Target, a PepSY domain-containing protein from Pseudoalteromonas: MRLSVCLFLLGLFLTSNSALSAEKPTEQTITKKQAVELALASYAGRTLKITEQGDNFIVRILQSNGRIVDLKVNKMTGEVKKD

Starting design, a 90-residue minibinder: SKEKEEIEKLLIQIMNLVKEIAGDDDDEEDDDDDDYLIKDVIKYLAKKLEKIGLDKPAKKLKKAAGKKKKEIKDALKDVVDDLKKAKKNS

Structure prediction before any mutation:
């Protein structure tokens, strides 16, 4: 009966965690934090501002050369485009 | 010289940050989420100033990081003047 107890506890634990994970807002849209991470992966700098505009996040970044650029991050695809 | 180039890069960053903050103060408080982002940039710039030996401007920025945008802008302008003097004396 020792194997039965281990499988039962492990299965119950995994099942509960999977159910809680399903409520994560991963249903096709990117969060503000993810948008900042994606923008910084493409354009190095420091984030000054993030706003939402339609289907995009607008991420404003101060670059090391002193330029300030706005980047569009698509909420659904994560595509980063210079605005 | 390397010190002069580093001062110039920081000067440009700070001047453009002042422009950014000045452009937003007419819109007042539309996006309050950016306050913590600007404070992080201020702390980053203060660390850069310390690394090049400009401890007084760095201290001004560190103190300003806990304040409102108007006070941050004023401190940044004061630091711009400090950096211009440092570049001239380098």
């Amino acid at each position: 009966m020792r194997l039965s107890v281990c499988l039962f506890l492990l299965g119950l634990f995994l099942t509960s965690n999977s159910a809680l994970s399903a409520e994560k807002p991963t249903e096709q849209t990117i969060t503000k934090k993810q948008a900042v991470e994606l923008a910084l992966a493409s354009y190095a700098g420091r984030t000054l501002k993030i706003t939402e505009q339609g289907d995009n996040f607008i991420v404003r970044i101060l670059q090391s050369n002193g330029r300030i650029v706005d980047l569009k991050v698509n909420k659904m695809t994560g595509e980063v485009k210079k605005d | 010289s390397k010190e002069k180039e580093e001062i110039e890069k920081l000067l440009i960053q700070i001047m453009n940050l002042v422009k950014e903050i000045a452009g937003d103060d007419d819109d007042e408080e539309d996006d309050d989420d950016d306050d913590y982002l600007i404070k992080d940039v201020i702390k980053y710039l203060a660390k850069k100033l310390e690394k090049i030996g400009l401890d007084k401007p760095a201290k001004k920025l560190k103190k300003a990081a806990g304040k409102k945008k108007k006070e941050i802008k004023d401190a940044l302008k004061d630091v711009v003047d400090d950096l211009k003097k440092a570049k001239k004396n380098s």

The site lies mostly on the target's strands, where hydrophobic Leu48, Leu62 and Ile68 sit among basic Arg46, Lys49 and Arg60. From the binder's first helix, Gln13, Asn16 and Glu20 meet target Ser64, Gly66 and Arg60, respectively. From its second helix, Asp34, Leu37, Val41 and Tyr44 cover the target strand from Arg46 to Lys49. All structures and binding effects here come from computation, not measurement.

## Mutant 1: Leu17→Tyr

After Leu17→Tyr, the binder is predicted to lose affinity relative to the starting design. Leu17, in the first helix, only grazes target Leu48 and Ile68, and with tyrosine the binder cannot be placed reliably. The ring may be too bulky or rigid for the space. The starting design remains the running best.

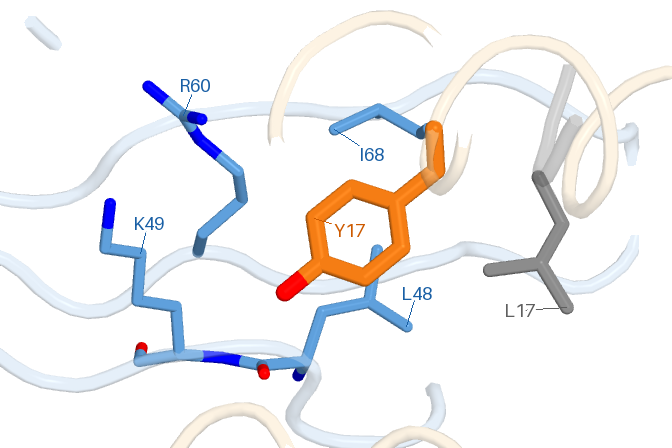
Leu17→Tyr laid onto the earlier design's pose, with the old side chain gray, the new one orange and target Leu48, Lys49, Arg60 and Ile68 blue. In every panel, a dashed line is a polar contact in that particular model; only those that persist from model to model count as bonds in the text.

## Mutant 2: Asn16→Tyr

Introduced into the first helix, Asn16→Tyr compromises predicted affinity and is dropped. Asn16 hydrogen-bonds to the backbone of target Gly66, whereas the mutant has no dependable binding geometry. A large ring probably cannot stand in for a short amide so close to the target's main chain.

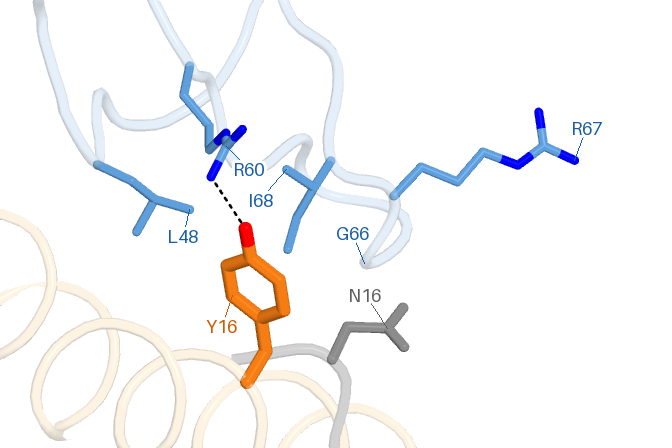
Asn16→Tyr beside target Leu48, Arg60, Gly66, Arg67 and Ile68.

## Mutant 3: Asp24→Leu

With Asp24→Leu, the modelled interface is likely equal to that of the running best. The loop aspartate lies at the edge of contact with target Lys49 and Arg60, and leucine merely brushes Lys49. Little seems to be lost or gained, and Asp24 stays.

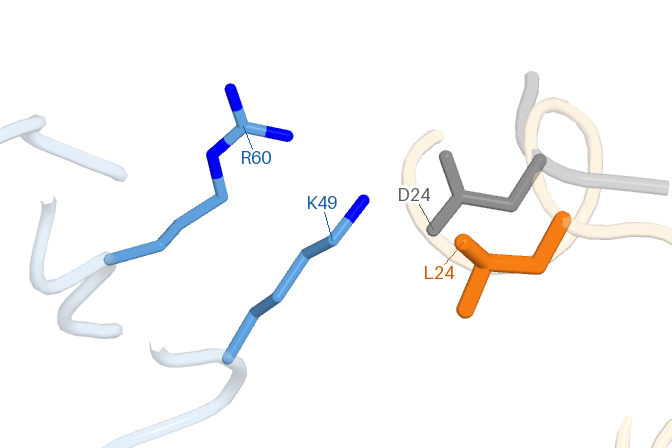
Asp24→Leu near target Lys49 and Arg60.

## Mutant 4: Glu3→Leu

Glu3→Leu is computed to be neutral for binding. Neither side chain holds a lasting contact with the target from this early position in the first helix, so the added hydrophobic surface has no partner. Glu3 is retained.

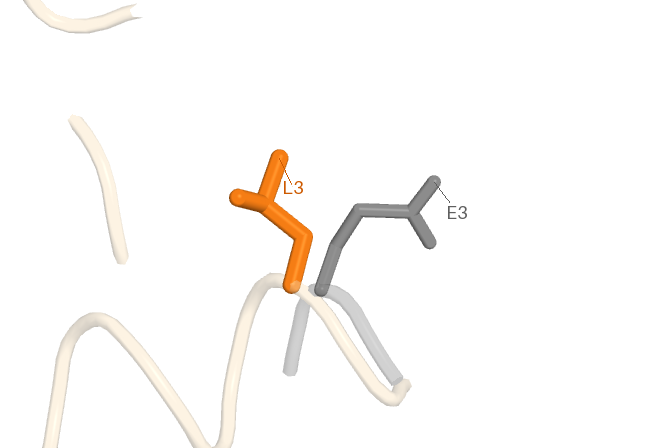
Glu3→Leu, with no target residue close enough to draw.

## Mutant 5: Glu20→Gln

After Glu20→Gln, the binder is expected to match the running best in affinity. Glu20, in the first helix, rests against target Arg60 and forms a salt bridge with it. Glutamine keeps the packing, replaces the bridge with a hydrogen bond and also reaches target Ile68, which may offset the lost charge. It is not carried forward.

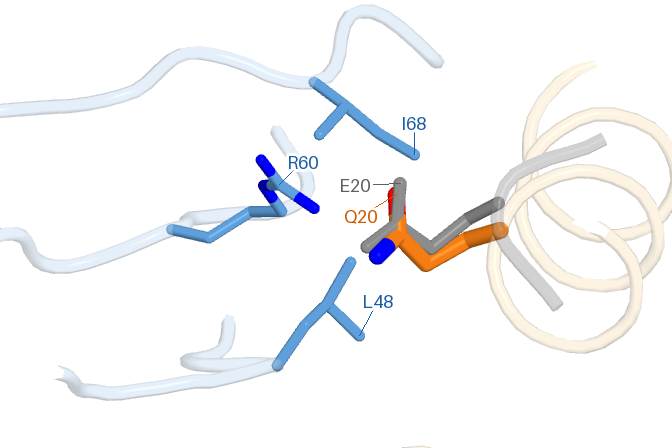
Glu20→Gln with target Leu48, Arg60 and Ile68.

## Mutant 6: Gln13→Tyr and Asn16→Met

Introduced together, Gln13→Tyr and Asn16→Met lower predicted affinity, and neither is kept. The first helix gives up its hydrogen bonds to the backbone of target Ser64 and Gly66. Tyr13 instead lies against target Leu62, Gln63 and Ser64, and Met16 against Ile68, while binder Val41 leaves target Leu48. The new packing apparently does not repay these losses, though neither substitution can be singled out.

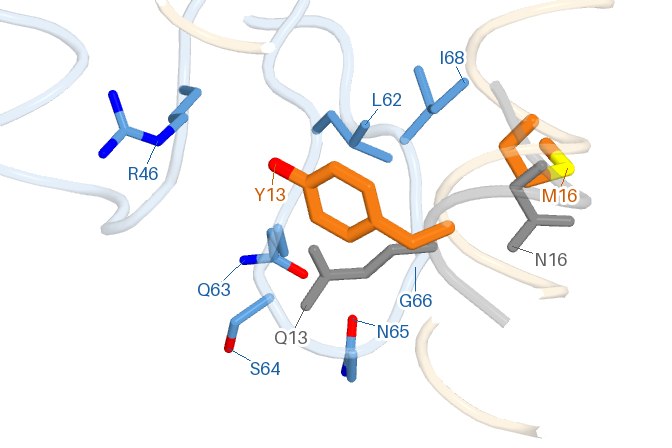
Gln13→Tyr and Asn16→Met with target Leu62, Gln63, Ser64, Gly66 and Ile68.

## Mutant 7: Gln13→Met and Leu37→Ala

The computed interface for Gln13→Met with Leu37→Ala is likely worse than that of the running best, so the pair is set aside. Met13 trades the hydrogen bond to target Ser64 for packing across Leu62, Ser64 and Gly66. In the second helix, Leu37 spans target Thr47, Leu48 and Lys49, but alanine reaches only Leu48. That reduced coverage is a plausible cause, although it is not tested alone.

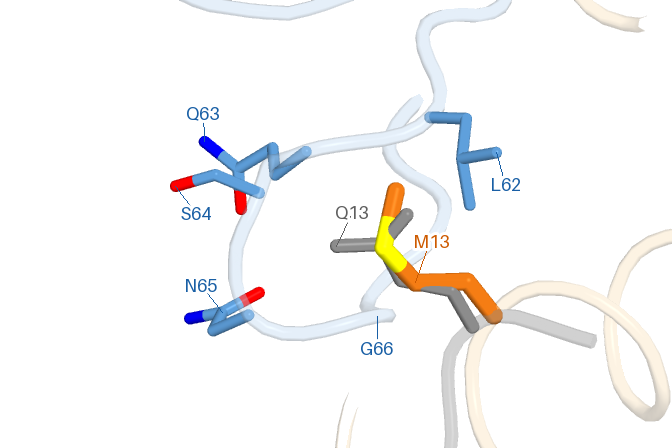
Gln13→Met beside target Leu62, Ser64 and Gly66.

## Mutant 8: Tyr44→Asp

Tyr44→Asp is predicted to be neutral for binding. Both side chains lean on target Arg46 from the second helix, and aspartate forms no salt bridge despite its complementary charge. The ring appears dispensable, but Tyr44 remains in the running best.

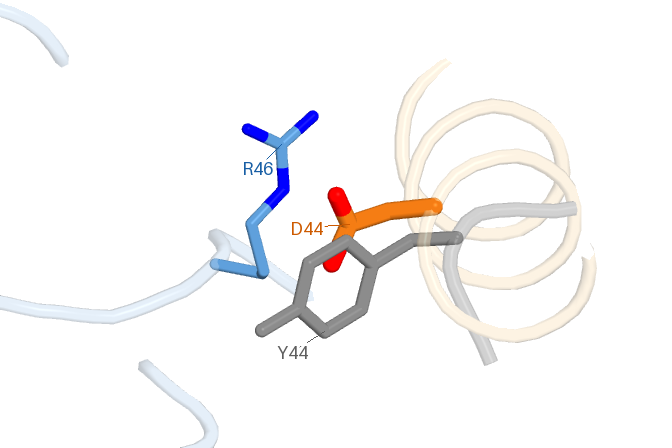
Tyr44→Asp next to target Arg46.

## Mutant 9: Ile12→Leu and Val41→Ser

After Ile12→Leu and Val41→Ser, modelled affinity is on a par with the running best, and neither is adopted. Either residue at position 12 only skims target Asn65 and Gly66. Val41 packs against target Arg46 and Leu48, whereas serine hydrogen-bonds to the Thr47 backbone. That bond, with a new contact between binder Asn16 and target Ile68, may balance the lost packing.

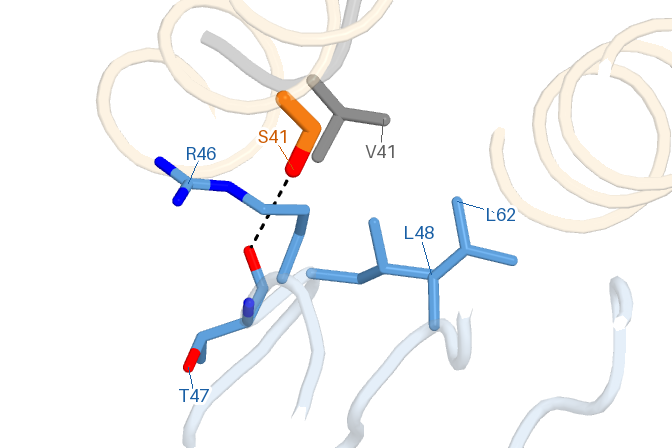
Val41→Ser with target Arg46, Thr47, Leu48 and Leu62.

## Mutant 10: Gln13→Arg and Tyr44→Gln

Introduced into the binder, Gln13→Arg and Tyr44→Gln severely compromise predicted affinity and are discarded. The original residues engage target Ser64 and Arg46, but the mutant yields no trustworthy complex, so there are no new contacts to explain the drop. Added positive charge may suit this basic site poorly.

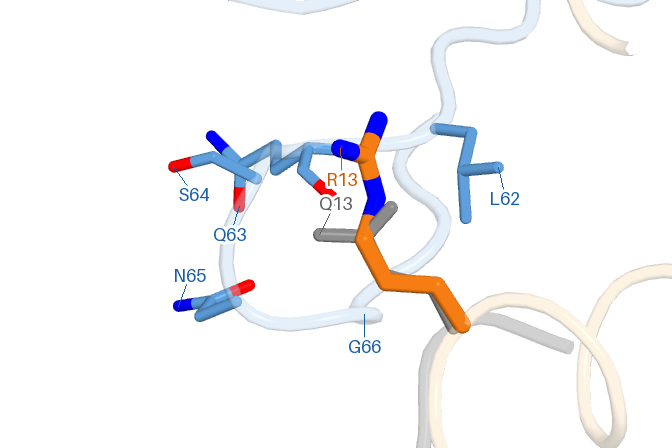
Gln13→Arg near the target stretch from Leu62 to Gly66.

## Mutant 11: Leu17→Met

With Leu17→Met, the predicted interface is likely as good as that of the running best. Methionine settles against target Leu48 and Leu62, where leucine makes only marginal contact with the site, and binder Gln13 gains a hydrogen bond to the target's Gln63 backbone. A flexible chain seems to fit where tyrosine does not, yet the extra contacts bring no clear benefit. Leu17 stays.

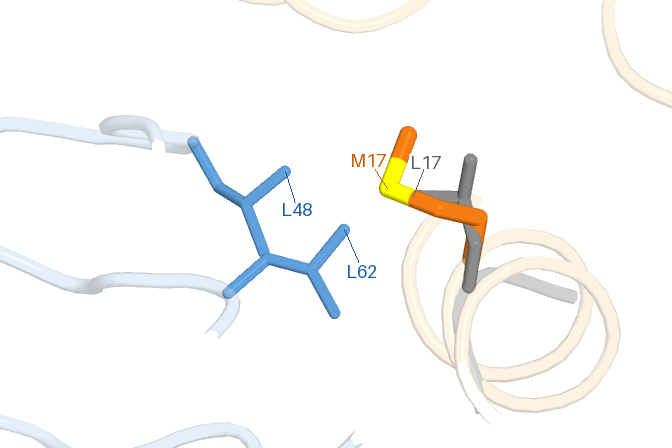
Leu17→Met with target Leu48 and Leu62.

## Mutant 12: Leu37→Tyr

Leu37→Tyr is computed to be favorable for binding, and this mutant becomes the running best. Tyrosine keeps leucine's contacts with target Thr47 and Leu48 and reaches Ile50 in place of Lys49, while binder Val41 loses touch with target Arg46. A broad ring probably covers this strand better, consistent with the decline in the pair containing Ala37.

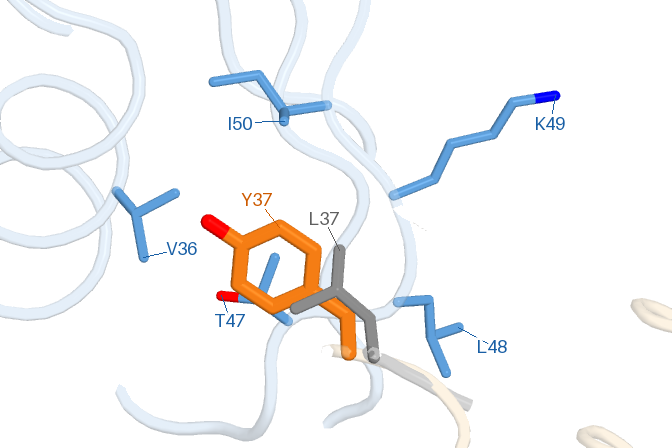
Leu37→Tyr with target Val36, Thr47, Leu48, Lys49 and Ile50.

## Mutant 13: Asp34→Asn

After Asp34→Asn, the binder is predicted to gain affinity over the running best. With Tyr37 present, Asp34 in the second helix scarcely meets target Leu48 and Lys49. Asparagine packs against Lys49 and hydrogen-bonds to the Ile50 backbone, perhaps because its amide can donate a bond that a carboxylate cannot. Binder Ile38 also gains contact with target Leu48, and binder Val41 returns to target Arg46. Asn34 is carried forward with Tyr37.

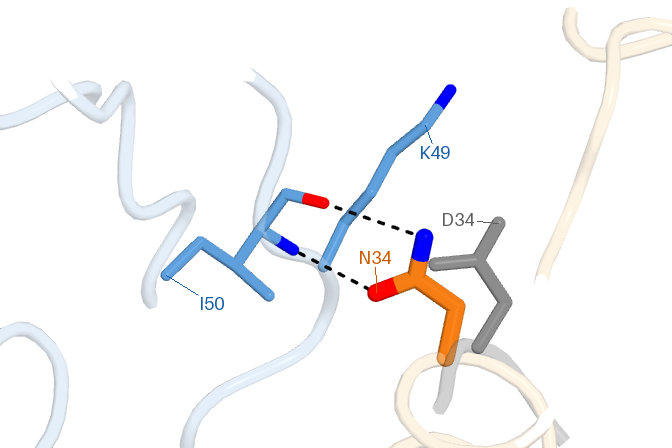
Asp34→Asn beside target Lys49 and Ile50.

## Mutant 14: Gly23→Glu

Introduced at the end of the first helix, Gly23→Glu conserves expected affinity. Neither residue engages the target consistently, so the new charge seems to go unused. Binder Val41 slips off target Arg46 at no evident cost, and the running best keeps Gly23.

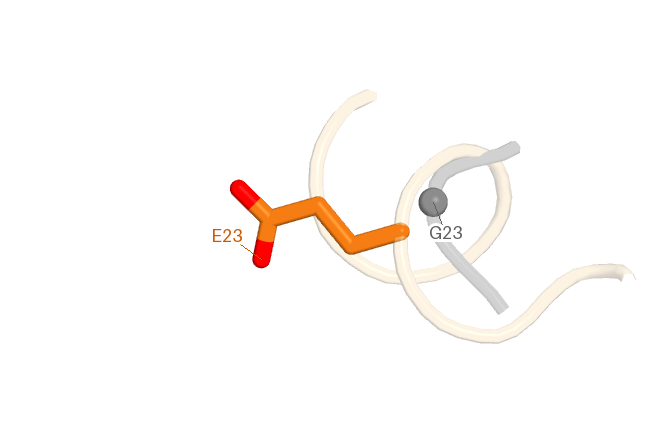
Gly23→Glu, with no target residue near enough to be shown.

## Mutant 15: Gln13→Arg and Glu20→Gln

The modelled interface for Gln13→Arg with Glu20→Gln is likely worse than that of the running best, and both are dropped. Arg13 touches target Ser64 and Gly66 but lacks glutamine's Leu62 contact and Ser64 backbone bond. Gln20 again exchanges the salt bridge to target Arg60 for a hydrogen bond and packing on Arg60 and Ile68. Binder Leu17 gains target Leu48, while binder Ile38 and Val41 lose Leu48 and Arg46, respectively. Since Glu20→Gln alone is neutral in the starting design, arginine is the likelier cause.

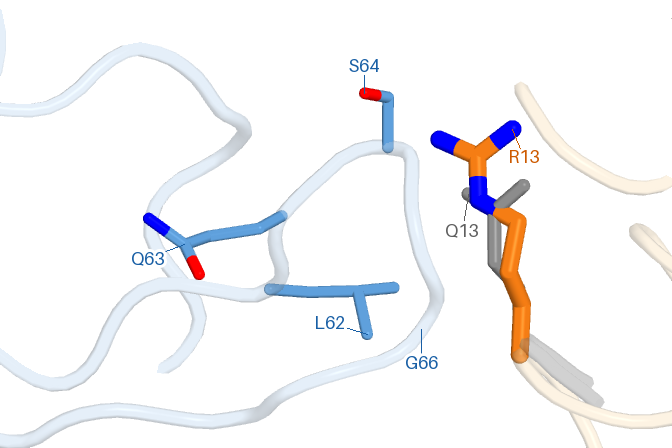
Gln13→Arg with target Leu62, Gln63, Ser64 and Gly66.

## Mutant 16: Asn16→Leu and Asn34→Tyr

Asn16→Leu with Asn34→Tyr is predicted to be strongly unfavorable for binding. The hydrogen bonds to the backbone of target Gly66 and Ile50 both disappear. Leu16 rests on target Ile68, while Tyr34 leaves Lys49 and hardly reaches Leu48. Binder Gln13 and Ile38 also lose their packing on target Ser64 and Leu48, respectively. Removing an anchor from each helix at once may explain the size of the loss. Both asparagines stay.

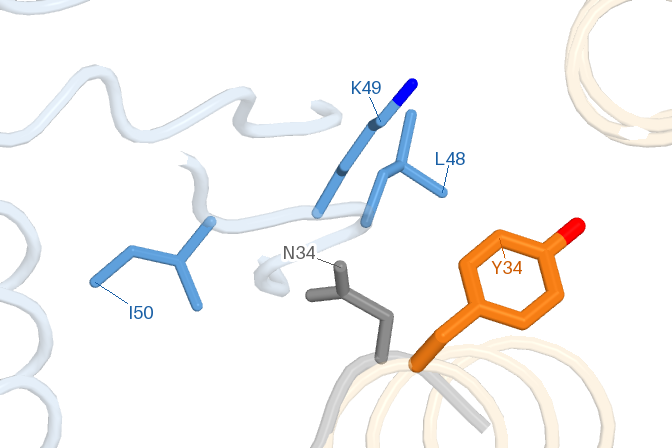
Asn34→Tyr near target Leu48, Lys49 and Ile50.

## Mutant 17: Gln13→Met and Glu20→Val

After Gln13→Met and Glu20→Val, the binder shows a computed gain in affinity, and both enter the running best. Met13 gives up the backbone bond to target Ser64 but lies across Leu62, Ser64 and Gly66. Val20 packs against target Arg60 and Ile68, and binder Asp24 takes over the salt bridge to Arg60. Binder Leu17 gains target Leu48, although binder Tyr37, Ile38 and Val41 lose contacts with target Val36, Leu48 and Arg46, respectively. The benefit may come from more hydrophobic packing with the charge pairing preserved, but it belongs to the pair.

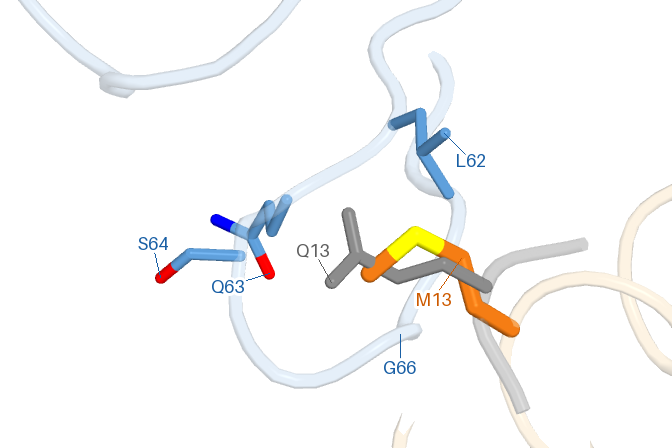
Gln13→Met with target Leu62, Gln63, Ser64 and Gly66.

## Mutant 18: Val41→Asn

Introduced into the second helix, Val41→Asn sharply reduces predicted affinity and is rejected. Asparagine keeps valine's contact with target Leu48 and adds hydrogen bonds to Arg46 and the Thr47 backbone. In the first helix, however, Leu17 loses target Leu48, and Val20 shifts from target Arg60 and Ile68 to Lys49. Serine is tolerated at position 41 in an earlier background, so polarity alone is an unlikely explanation. The larger amide may instead shift the binder at the first helix's expense.

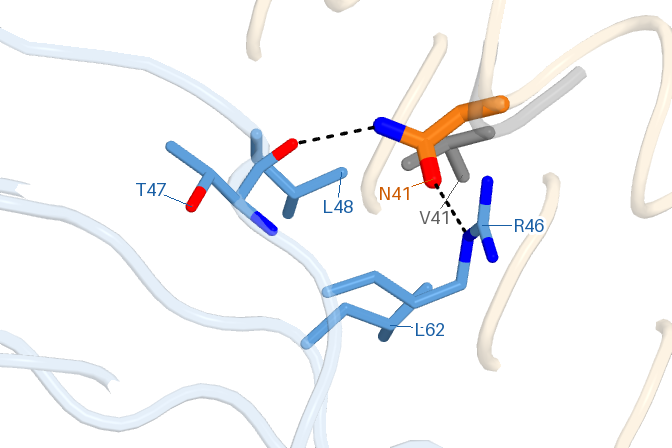
Val41→Asn with target Arg46, Thr47, Leu48 and Leu62.

## The final design and what the target favors

The overall best is mutant 17, carrying Gln13→Met, Glu20→Val, Asp34→Asn and Leu37→Tyr: SKEKEEIEKLLIMIMNLVKVIAGDDDDEEDDDDNDYYIKDVIKYLAKKLEKIGLDKPAKKLKKAAGKKKKEIKDALKDVVDDLKKAKKNS

It is predicted to bind far better than the starting design, and its interface is modelled with confidence.

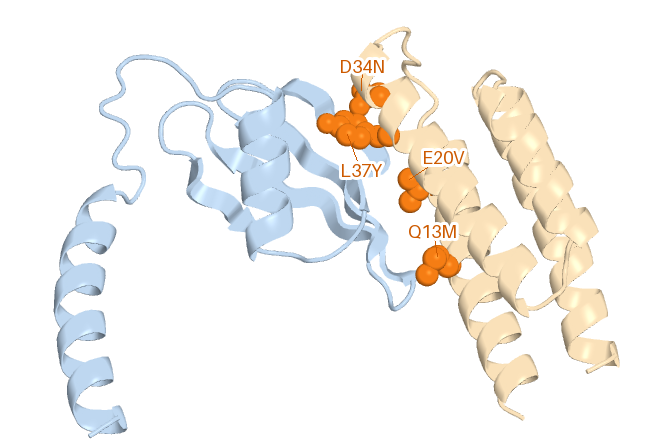
The final complex, with the target pale blue, the binder pale orange and the side chains that differ from the start as orange spheres.

The predictions favor a short amide on each binder helix to bond with the target's backbone: Asn16 to Gly66, and Asn34 to Ile50. Around these anchors they favor packing, with an aromatic ring at binder position 37 over target Thr47 and Leu48, and leucine or methionine at 17 and valine at 41 against Leu48. Binder Met13 and Val20 are favored as a pair, covering target Leu62 and Ile68.

Acidic binder residues complete the modelled interface, with Asp24 bridging to target Lys49 and Arg60, Asp31 to Lys32, and Asp40 to Arg46, although none of these bridges is tested alone in the final design. Binder positions 3, 23 and 44 tolerate the single substitutions tried.

The predictions disfavor tyrosine at binder position 16 or 17 and asparagine at 41. They also disfavor the combinations that put arginine at 13, shrink 37 to alanine or replace the anchoring asparagines. Extra hydrogen bonds on one helix appear to be a poor trade when they cost the packing of the other.